# Antibody Fv variants against a Planctomycetales heavy-metal-associated domain-containing protein

Target sequence: MNQPVRLLVSAMLLTGWLVSTANAASPVKNASAIVVKDMHCATCAQKIAAKLYAVPAVLEVRADVKSNTAYIVPQSNKQVSPRALWEAVEAAGFEPVALNGPSGSFKSKPTK

Starting Fv, numbered sequentially along each chain: VH: QVQLVQSGAEVKKPGASVKVSCKGSGYTFTDYKMHWVRQAPGQRLEWIGEITPDYGTTKYNQKFKGRVTLTVDISASTAYMELSSLRSEDTAVYYCARTDRRSGTPGGIWGQGTLVTVSS VL: DVVMTQSPLSLPVTPGEPASISCRSSQSLLDDYFTSWLNWYLQKPGQSPQLLIYGISLRASGVPDRFSGSGSGTDFTLKISRVEAEDVGVYYCMQKSYDSTTFGQGTKVEIK

Modelled complex:
Amino acid sequence: MNQPVRLLVSAMLLTGWLVSTANAASPVKNASAIVVKDMHCATCAQKIAAKLYAVPAVLEVRADVKSNTAYIVPQSNKQVSPRALWEAVEAAGFEPVALNGPSGSFKSKPTK
Amino acid sequence: QVQLVQSGAEVKKPGASVKVSCKGSGYTFTDYKMHWVRQAPGQRLEWIGEITPDYGTTKYNQKFKGRVTLTVDISASTAYMELSSLRSEDTAVYYCARTDRRSGTPGGIWGQGTLVTVSS
Amino acid sequence: DVVMTQSPLSLPVTPGEPASISCRSSQSLLDDYFTSWLNWYLQKPGQSPQLLIYGISLRASGVPDRFSGSGSGTDFTLKISRVEAEDVGVYYCMQKSYDSTTFGQGTKVEIK
């Protein structure tokens, strides 16, 4: 039985390491964060999110224009390919800069 | 082919409850959220709530909180909406709507609608 | 709650002419923390609604390119470059934010 996913994720930023910051700790388990160059507007964020939603096993995408970061929550008991997330951002016409998630940290396109 | 097929029309008295079903086919039921939306005669569309079948989690429009319950039967690929303490203003066509694949928003696919009539 | 206000509420059109429908939100849909979605739906007479535009400007599958969406902040527009008889029905805008999903009043488009 899957536990409820808490979707009250504020502007929590994920960088290189999955660390909860003080007092705003919200566990974002198994989430991936992909930093995107020049994701500066709502329309940009929506185009990127649309491609990310099409990636297998993605349940929810939240894009934060201020941090240029998209957060990806996976479906329960499923794995999201970091390569697929990277390629989805490229397919939207944008440049991924970094990806951090359960499969590790990447500064270039993941092999899988 | 992806389809959402809803249960038939209902006539209810004020104070009663109604439970509308929505059977999904042609896709993996647990991969998508299910939304419920209603439309009173001549009125705008109104979002009731959503359920994530895999997690069992729900969100409700505050207007309906306390009167609406969304559930699923995963083995039957069926979502349910139960609305209690019915009033005449609850007379509407009730739709289920699966999330759109590309945006996570309601209504990529819609059921045919279920008319619920509440009359004294 | 985010209130969505459409204008006009009734739009008689001549086939072959352009049409434009406005949708305004009571709060900016460019909130700094999360992607909000702005969609357009068409409900043809006697039918369930159908998705036309998602994410302000992205056409849903099978939607003709005579339909286009635009806007930002609080002001959004659906345009039909050349209205056809099959385009009659009620058009709804909708916003989805993290904790709110609301529809406009609808714009009834009919052939004059």

All structures and binding outcomes described here were computed, and none came from an experiment.

## Trial 1: heavy D54G

Heavy D54G, in CDR-H2, raised predicted affinity by a wide margin. The aspartate had rested against target S76 and hydrogen-bonded to its backbone, whereas glycine bonded to S76 through its own main chain. Removing the side chain may have let the loops fit more closely while avoiding the cost of stripping water from a carboxylate. This variant became the running best.

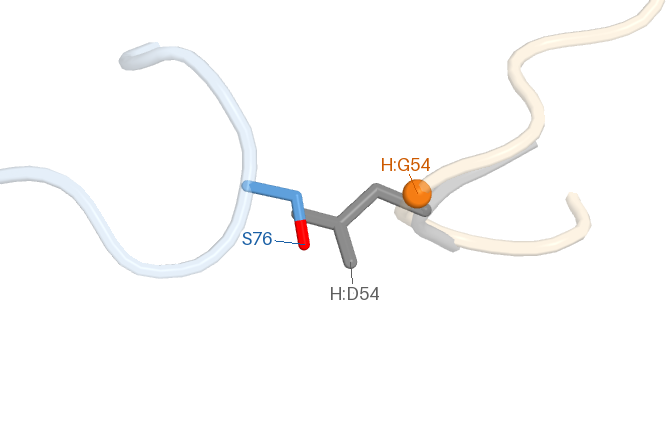
Heavy D54G beside target S76, with the old binder overlaid on the new pose, the old side chain gray, the new residue orange and the target blue. Here and below, any dashes link polar atoms that lie close in one sampled model; the text follows the consensus of the predictions, so the two can differ.

## Trial 2: light Y98M

Light Y98M, in CDR-L3, left predicted affinity about level with the running best. Tyrosine had lain against target R62, while methionine only grazed target R62 and Q3, and the binder settled in a different position. The aromatic contact seemed dispensable at this stage, but methionine offered no advantage and was not kept.

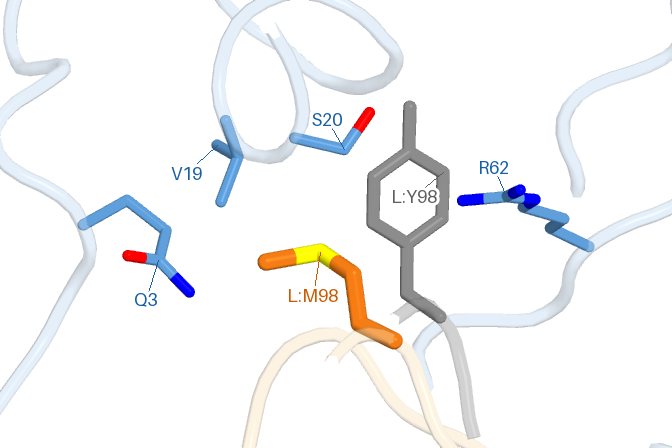
Light Y98M with target Q3, V19, S20 and R62, the old binder overlaid on the new pose.

## Trial 3: light L30V

With light L30V, in CDR-L1, the modelled interaction was essentially unchanged. Leucine had sat against target A42, which the shorter valine scarcely reached. That small hydrophobic contact apparently contributed little, and leucine stayed.

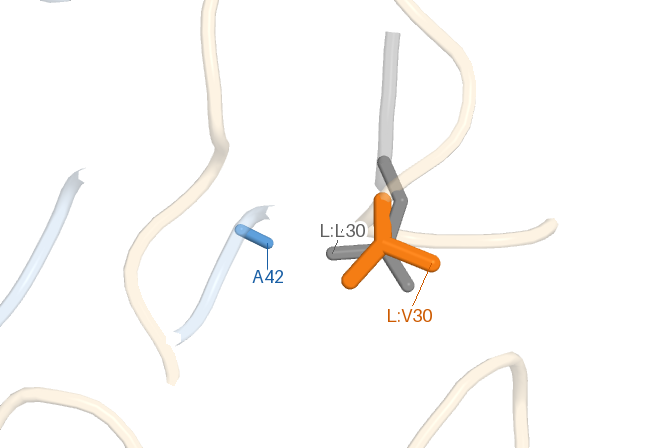
Light L30V next to target A42.

## Trial 4: light F34A

Light F34A, in CDR-L1, gave a predicted binder comparable to the running best. Phenylalanine had only brushed target A63, and alanine made similarly faint contact with target A45, A63 and V65. A ring so loosely engaged probably had little to lose. The mutation was set aside.

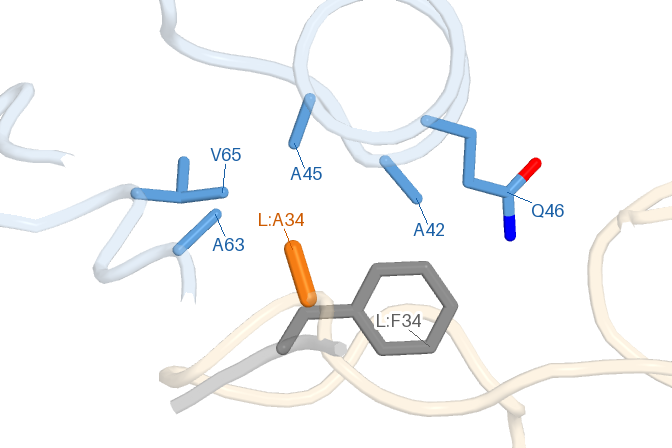
Light F34A among target A42, A45, Q46, A63 and V65.

## Trial 5: light Y98P

Light Y98P was predicted neither to boost nor to diminish binding appreciably. Proline gave up the tyrosine's contact with target R62 and found no consistent partner of its own. Like the methionine variant, it suggested that the running best depended little on this ring. Tyrosine was retained.

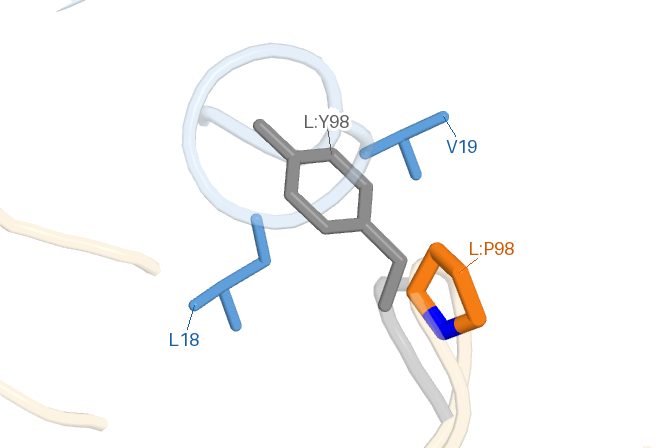
Light Y98P with target L18 and V19, the old binder superimposed on the new pose.

## Trial 6: heavy G104L

Heavy G104L, in CDR-H3, weakened the modelled interaction. Glycine had just skimmed target Y53, whereas leucine pressed against target Y53 and E60. The binder moved, bringing heavy R102 against target Y53 and A54, and light W37 against target Y53.

These added contacts did not explain the loss. The loop may have needed glycine's flexibility, or the extra bulk may have forced a less favorable fit. Glycine remained.

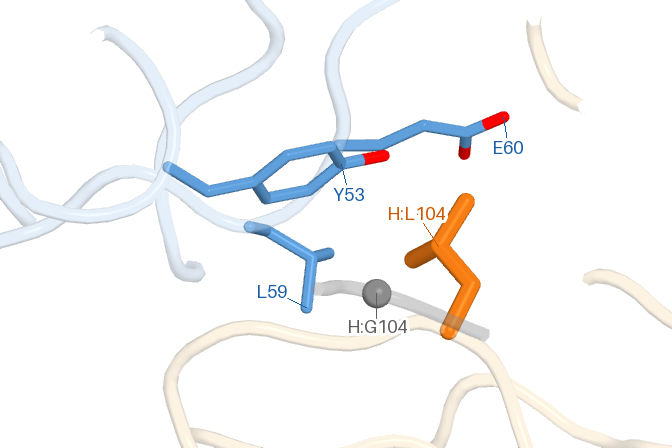
Heavy G104L near target Y53, L59 and E60.

## Trial 7: heavy D31F

Predicted affinity was lower with heavy D31F, in CDR-H1. Aspartate had contacted target Q75 and formed a salt bridge with target K78. Phenylalanine lay against both, and light W37 gained contact with target Y53, but a neutral ring could not pair with the lysine's charge. The lost salt bridge probably outweighed the new packing, and the mutation was dropped.

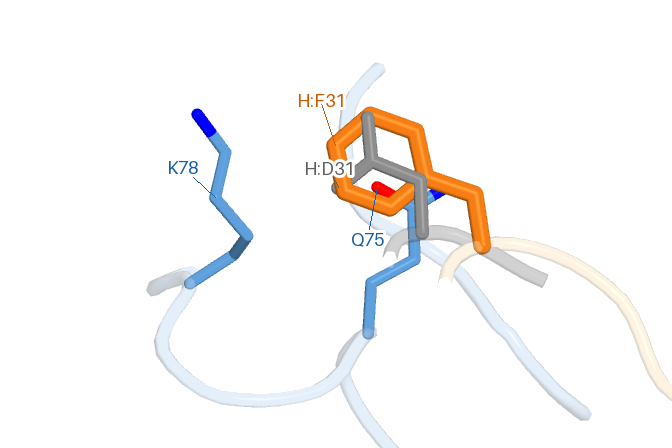
Heavy D31F beside target Q75 and K78.

## Trial 8: heavy Y55F

Heavy Y55F, in CDR-H2, made a far poorer predicted binder. Tyrosine had nestled against target L59, V73 and S76, with its hydroxyl hydrogen-bonded to the backbone of target P74. Phenylalanine still met L59 and S76 but lost both the bond and the V73 contact. Since the two side chains differ only by the hydroxyl, that group appeared to anchor the ring in place. Tyrosine was kept.

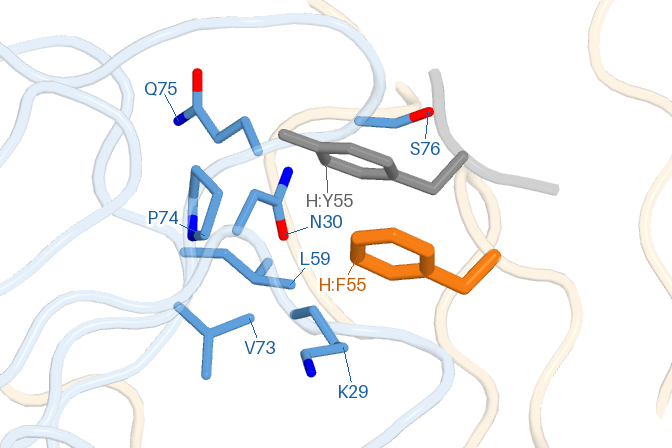
Heavy Y55F with nearby target residues including L59, V73, P74 and S76.

## Trial 9: heavy D31Q

Heavy D31Q was predicted to diminish binding. Glutamine preserved the contact with target Q75 but not the salt bridge to target K78. An aromatic and a neutral polar replacement had now both fallen short, pointing to negative charge as the useful property here. Aspartate stayed in the running best.

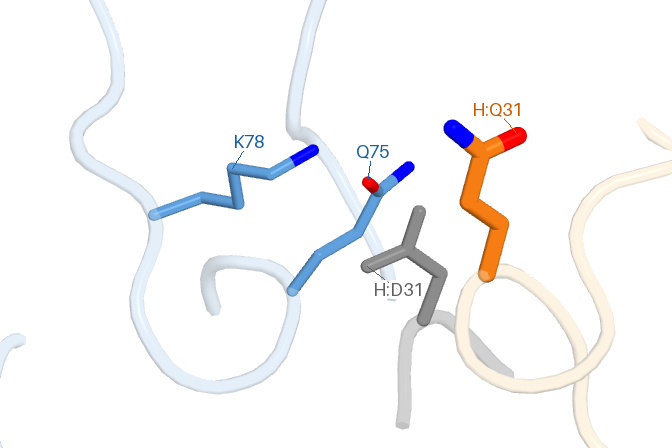
Heavy D31Q alongside target Q75 and K78.

## Trial 10: light T35S

Light T35S, in CDR-L1, made no clear difference to predicted affinity. Threonine had been in only marginal contact with target A63 in the running best, while serine formed a main-chain hydrogen bond with the A63 backbone. That bond, which did not involve the serine hydroxyl, brought no evident net benefit. The mutation was not carried forward.

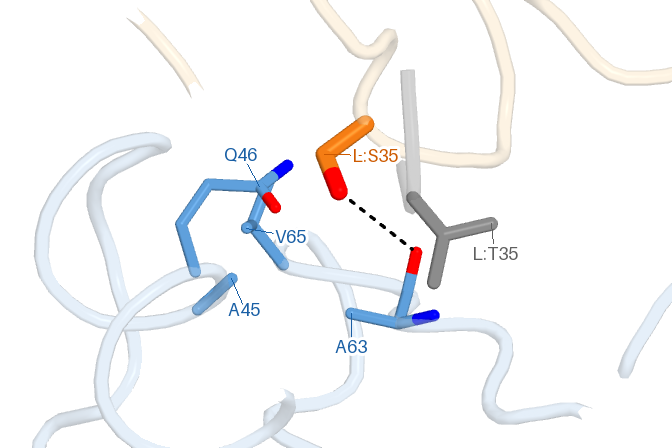
Light T35S with target A45, Q46, A63 and V65, the old binder overlaid on the new pose.

## Trial 11: light D32G

The modelled interaction held roughly steady after light D32G, in CDR-L1. Although this aspartate had formed a salt bridge with target K66 in the starting design, it had no lasting partner in the running best, so there was probably little to forfeit. Glycine came just within reach of K66 as the binder repositioned, and it was not adopted.

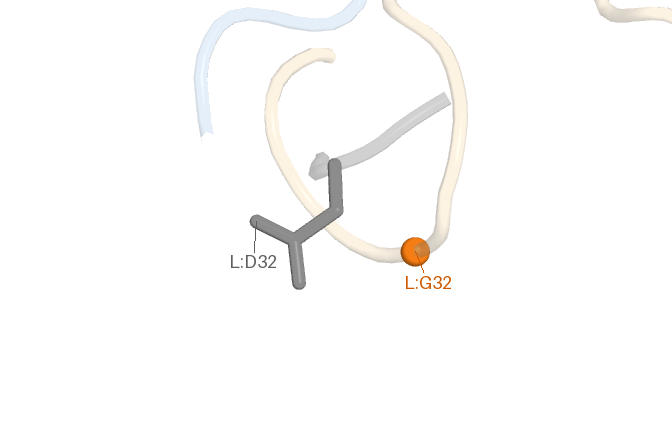
Light D32G, with the old binder superimposed on the new pose and no target residue near enough to draw.

## Trial 12: light G55A

Light G55A, in CDR-L2, was about as good a predicted binder as the running best. Glycine and alanine each made only glancing contact with target Q46. The added methyl group seemed to be tolerated without filling any useful space, and glycine was left in place.

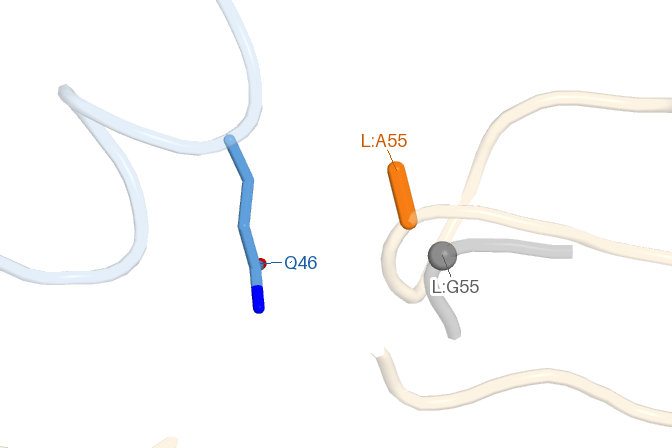
Light G55A next to target Q46.

## Trial 13: heavy Y55Q

With heavy Y55Q, the modelled interaction became much weaker. Glutamine only grazed target L59 and V73, losing the tyrosine's contact with target S76 and its hydrogen bond to target P74. The neighboring bond from heavy G54 to S76 disappeared too. Taken with heavy Y55F, this suggested that the site needed ring and hydroxyl together, and that a flexible polar side chain was no substitute. The mutation was discarded.

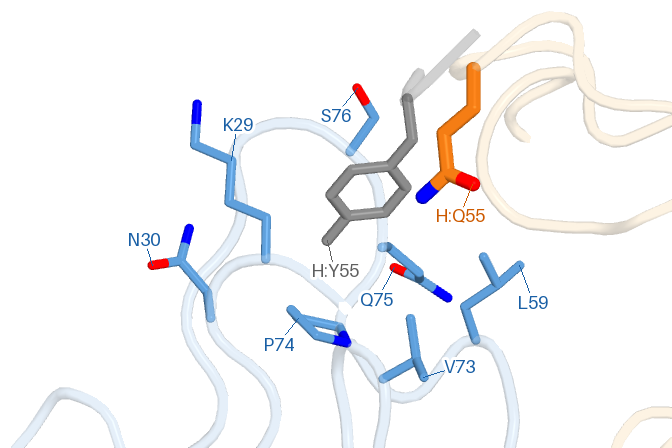
Heavy Y55Q amid target residues including L59, V73, P74 and S76.

## Trial 14: light Y33K

Light Y33K, in CDR-L1, was predicted to boost binding. Tyrosine had leaned on target D64, while lysine made only faint contact with target D64 and A25. The binder settled differently, placing light L30 against target C41 and V65, and light F34 against target A63.

A positive charge may have suited the acidic D64, but no salt bridge appeared. The gain more plausibly came from the neighboring residues seating better once the ring was gone. This variant, which also carried heavy D54G, became the running best.

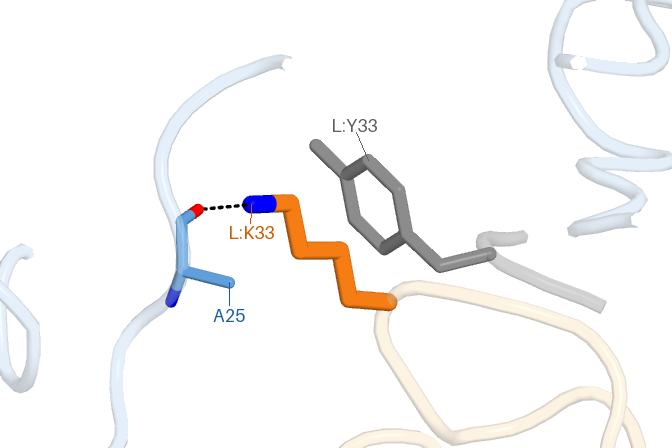
Light Y33K near target A25, the old binder overlaid on the new pose.

## Trial 15: light L30E

Predicted affinity hardly moved with light L30E. Leucine had contacted target C41, A42 and V65. Glutamate kept C41 and A42, lost V65 and added a hydrogen bond to the A42 backbone. The polar gain may have roughly offset the hydrophobic loss, and leucine was retained.

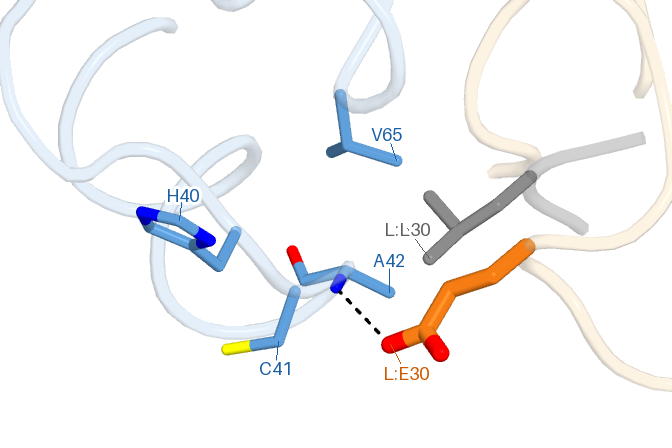
Light L30E among target H40, C41, A42 and V65.

## Trial 16: light T35V

Light T35V produced a better predicted binder. Threonine had sat against target A42 and A45, bonding to the backbone of target A63 through both its main chain and its hydroxyl. Valine gave up the hydroxyl bond, kept the main-chain one and fitted against A63 as well as A42 and A45. Elsewhere, light L30 lost contact with target C41, and light I56 lost a backbone hydrogen bond to target Q46.

Valine has nearly the shape of threonine, with a methyl in place of the hydroxyl, so it probably suited this alanine-rich patch better. The mutation joined the running best.

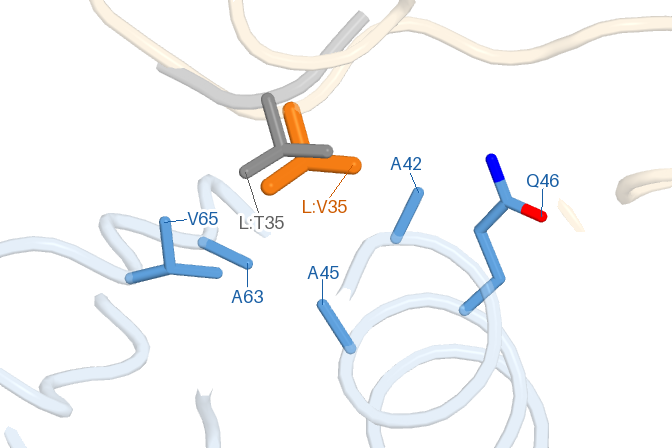
Light T35V with target A42, A45, Q46, A63 and V65.

## Trial 17: heavy R101K

Heavy R101K, in CDR-H3, left the modelled interaction about as strong as before. Arginine had only skirted target Y53 and A54, whereas lysine hydrogen-bonded to the backbones of target Y53 and V58. Meanwhile, light Y98 lost its hydrogen bond to target R62. These changes may have cancelled out, and arginine stayed.

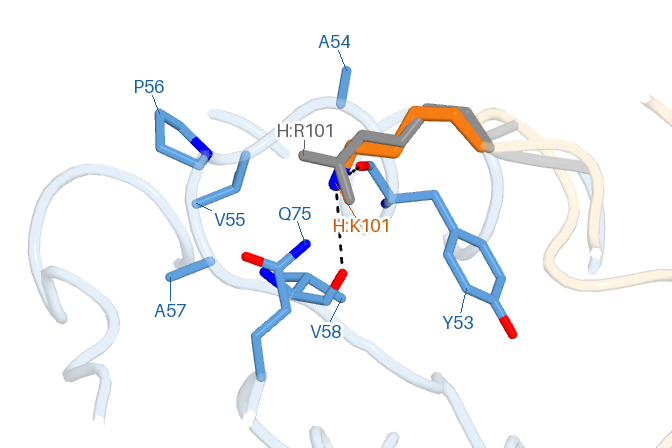
Heavy R101K near target residues including Y53, A54 and V58.

## The final design and what the target wants

The overall best design combined heavy D54G, light Y33K and light T35V. Its predicted affinity was far higher than that of the start, and its interface was modelled with confidence.

Final Fv: VH: QVQLVQSGAEVKKPGASVKVSCKGSGYTFTDYKMHWVRQAPGQRLEWIGEITPGYGTTKYNQKFKGRVTLTVDISASTAYMELSSLRSEDTAVYYCARTDRRSGTPGGIWGQGTLVTVSS VL: DVVMTQSPLSLPVTPGEPASISCRSSQSLLDDKFVSWLNWYLQKPGQSPQLLIYGISLRASGVPDRFSGSGSGTDFTLKISRVEAEDVGVYYCMQKSYDSTTFGQGTKVEIK

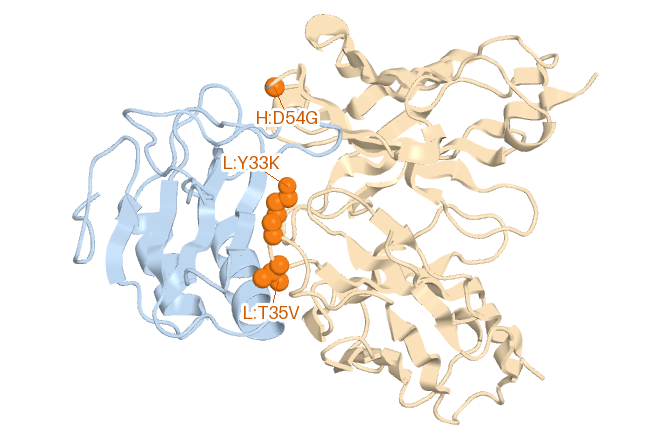
The whole final complex, with the target pale blue, the binder pale orange and the side chains that differ from the start shown as orange spheres.

On the heavy chain, the predictions strongly favored tyrosine at 55, its ring against target L59, V73 and S76 and its hydroxyl bonded to the target P74 backbone. Beside it, they much preferred glycine to aspartate at 54. They also favored a negative charge at heavy 31, opposite target K78. Heavy K33 paired with target E60 in both the starting and final designs, but was never varied.

On the light chain, the predictions favored a compact nonpolar valine at 35, against target A42, A45 and A63, and lysine over tyrosine at 33. Light S36, W37 and I56 gathered around target Q46 but went untested. Light 30, 32, 34, 55 and 98 and heavy 101 tolerated the mutations tried, although light F34 and Y98 were more engaged in the final model than when they were varied, so their tolerance may not carry over.

The predictions argued against removing the ring or hydroxyl of heavy Y55, neutralizing heavy D31, or putting a bulky side chain such as leucine at heavy 104, even where a change added contacts.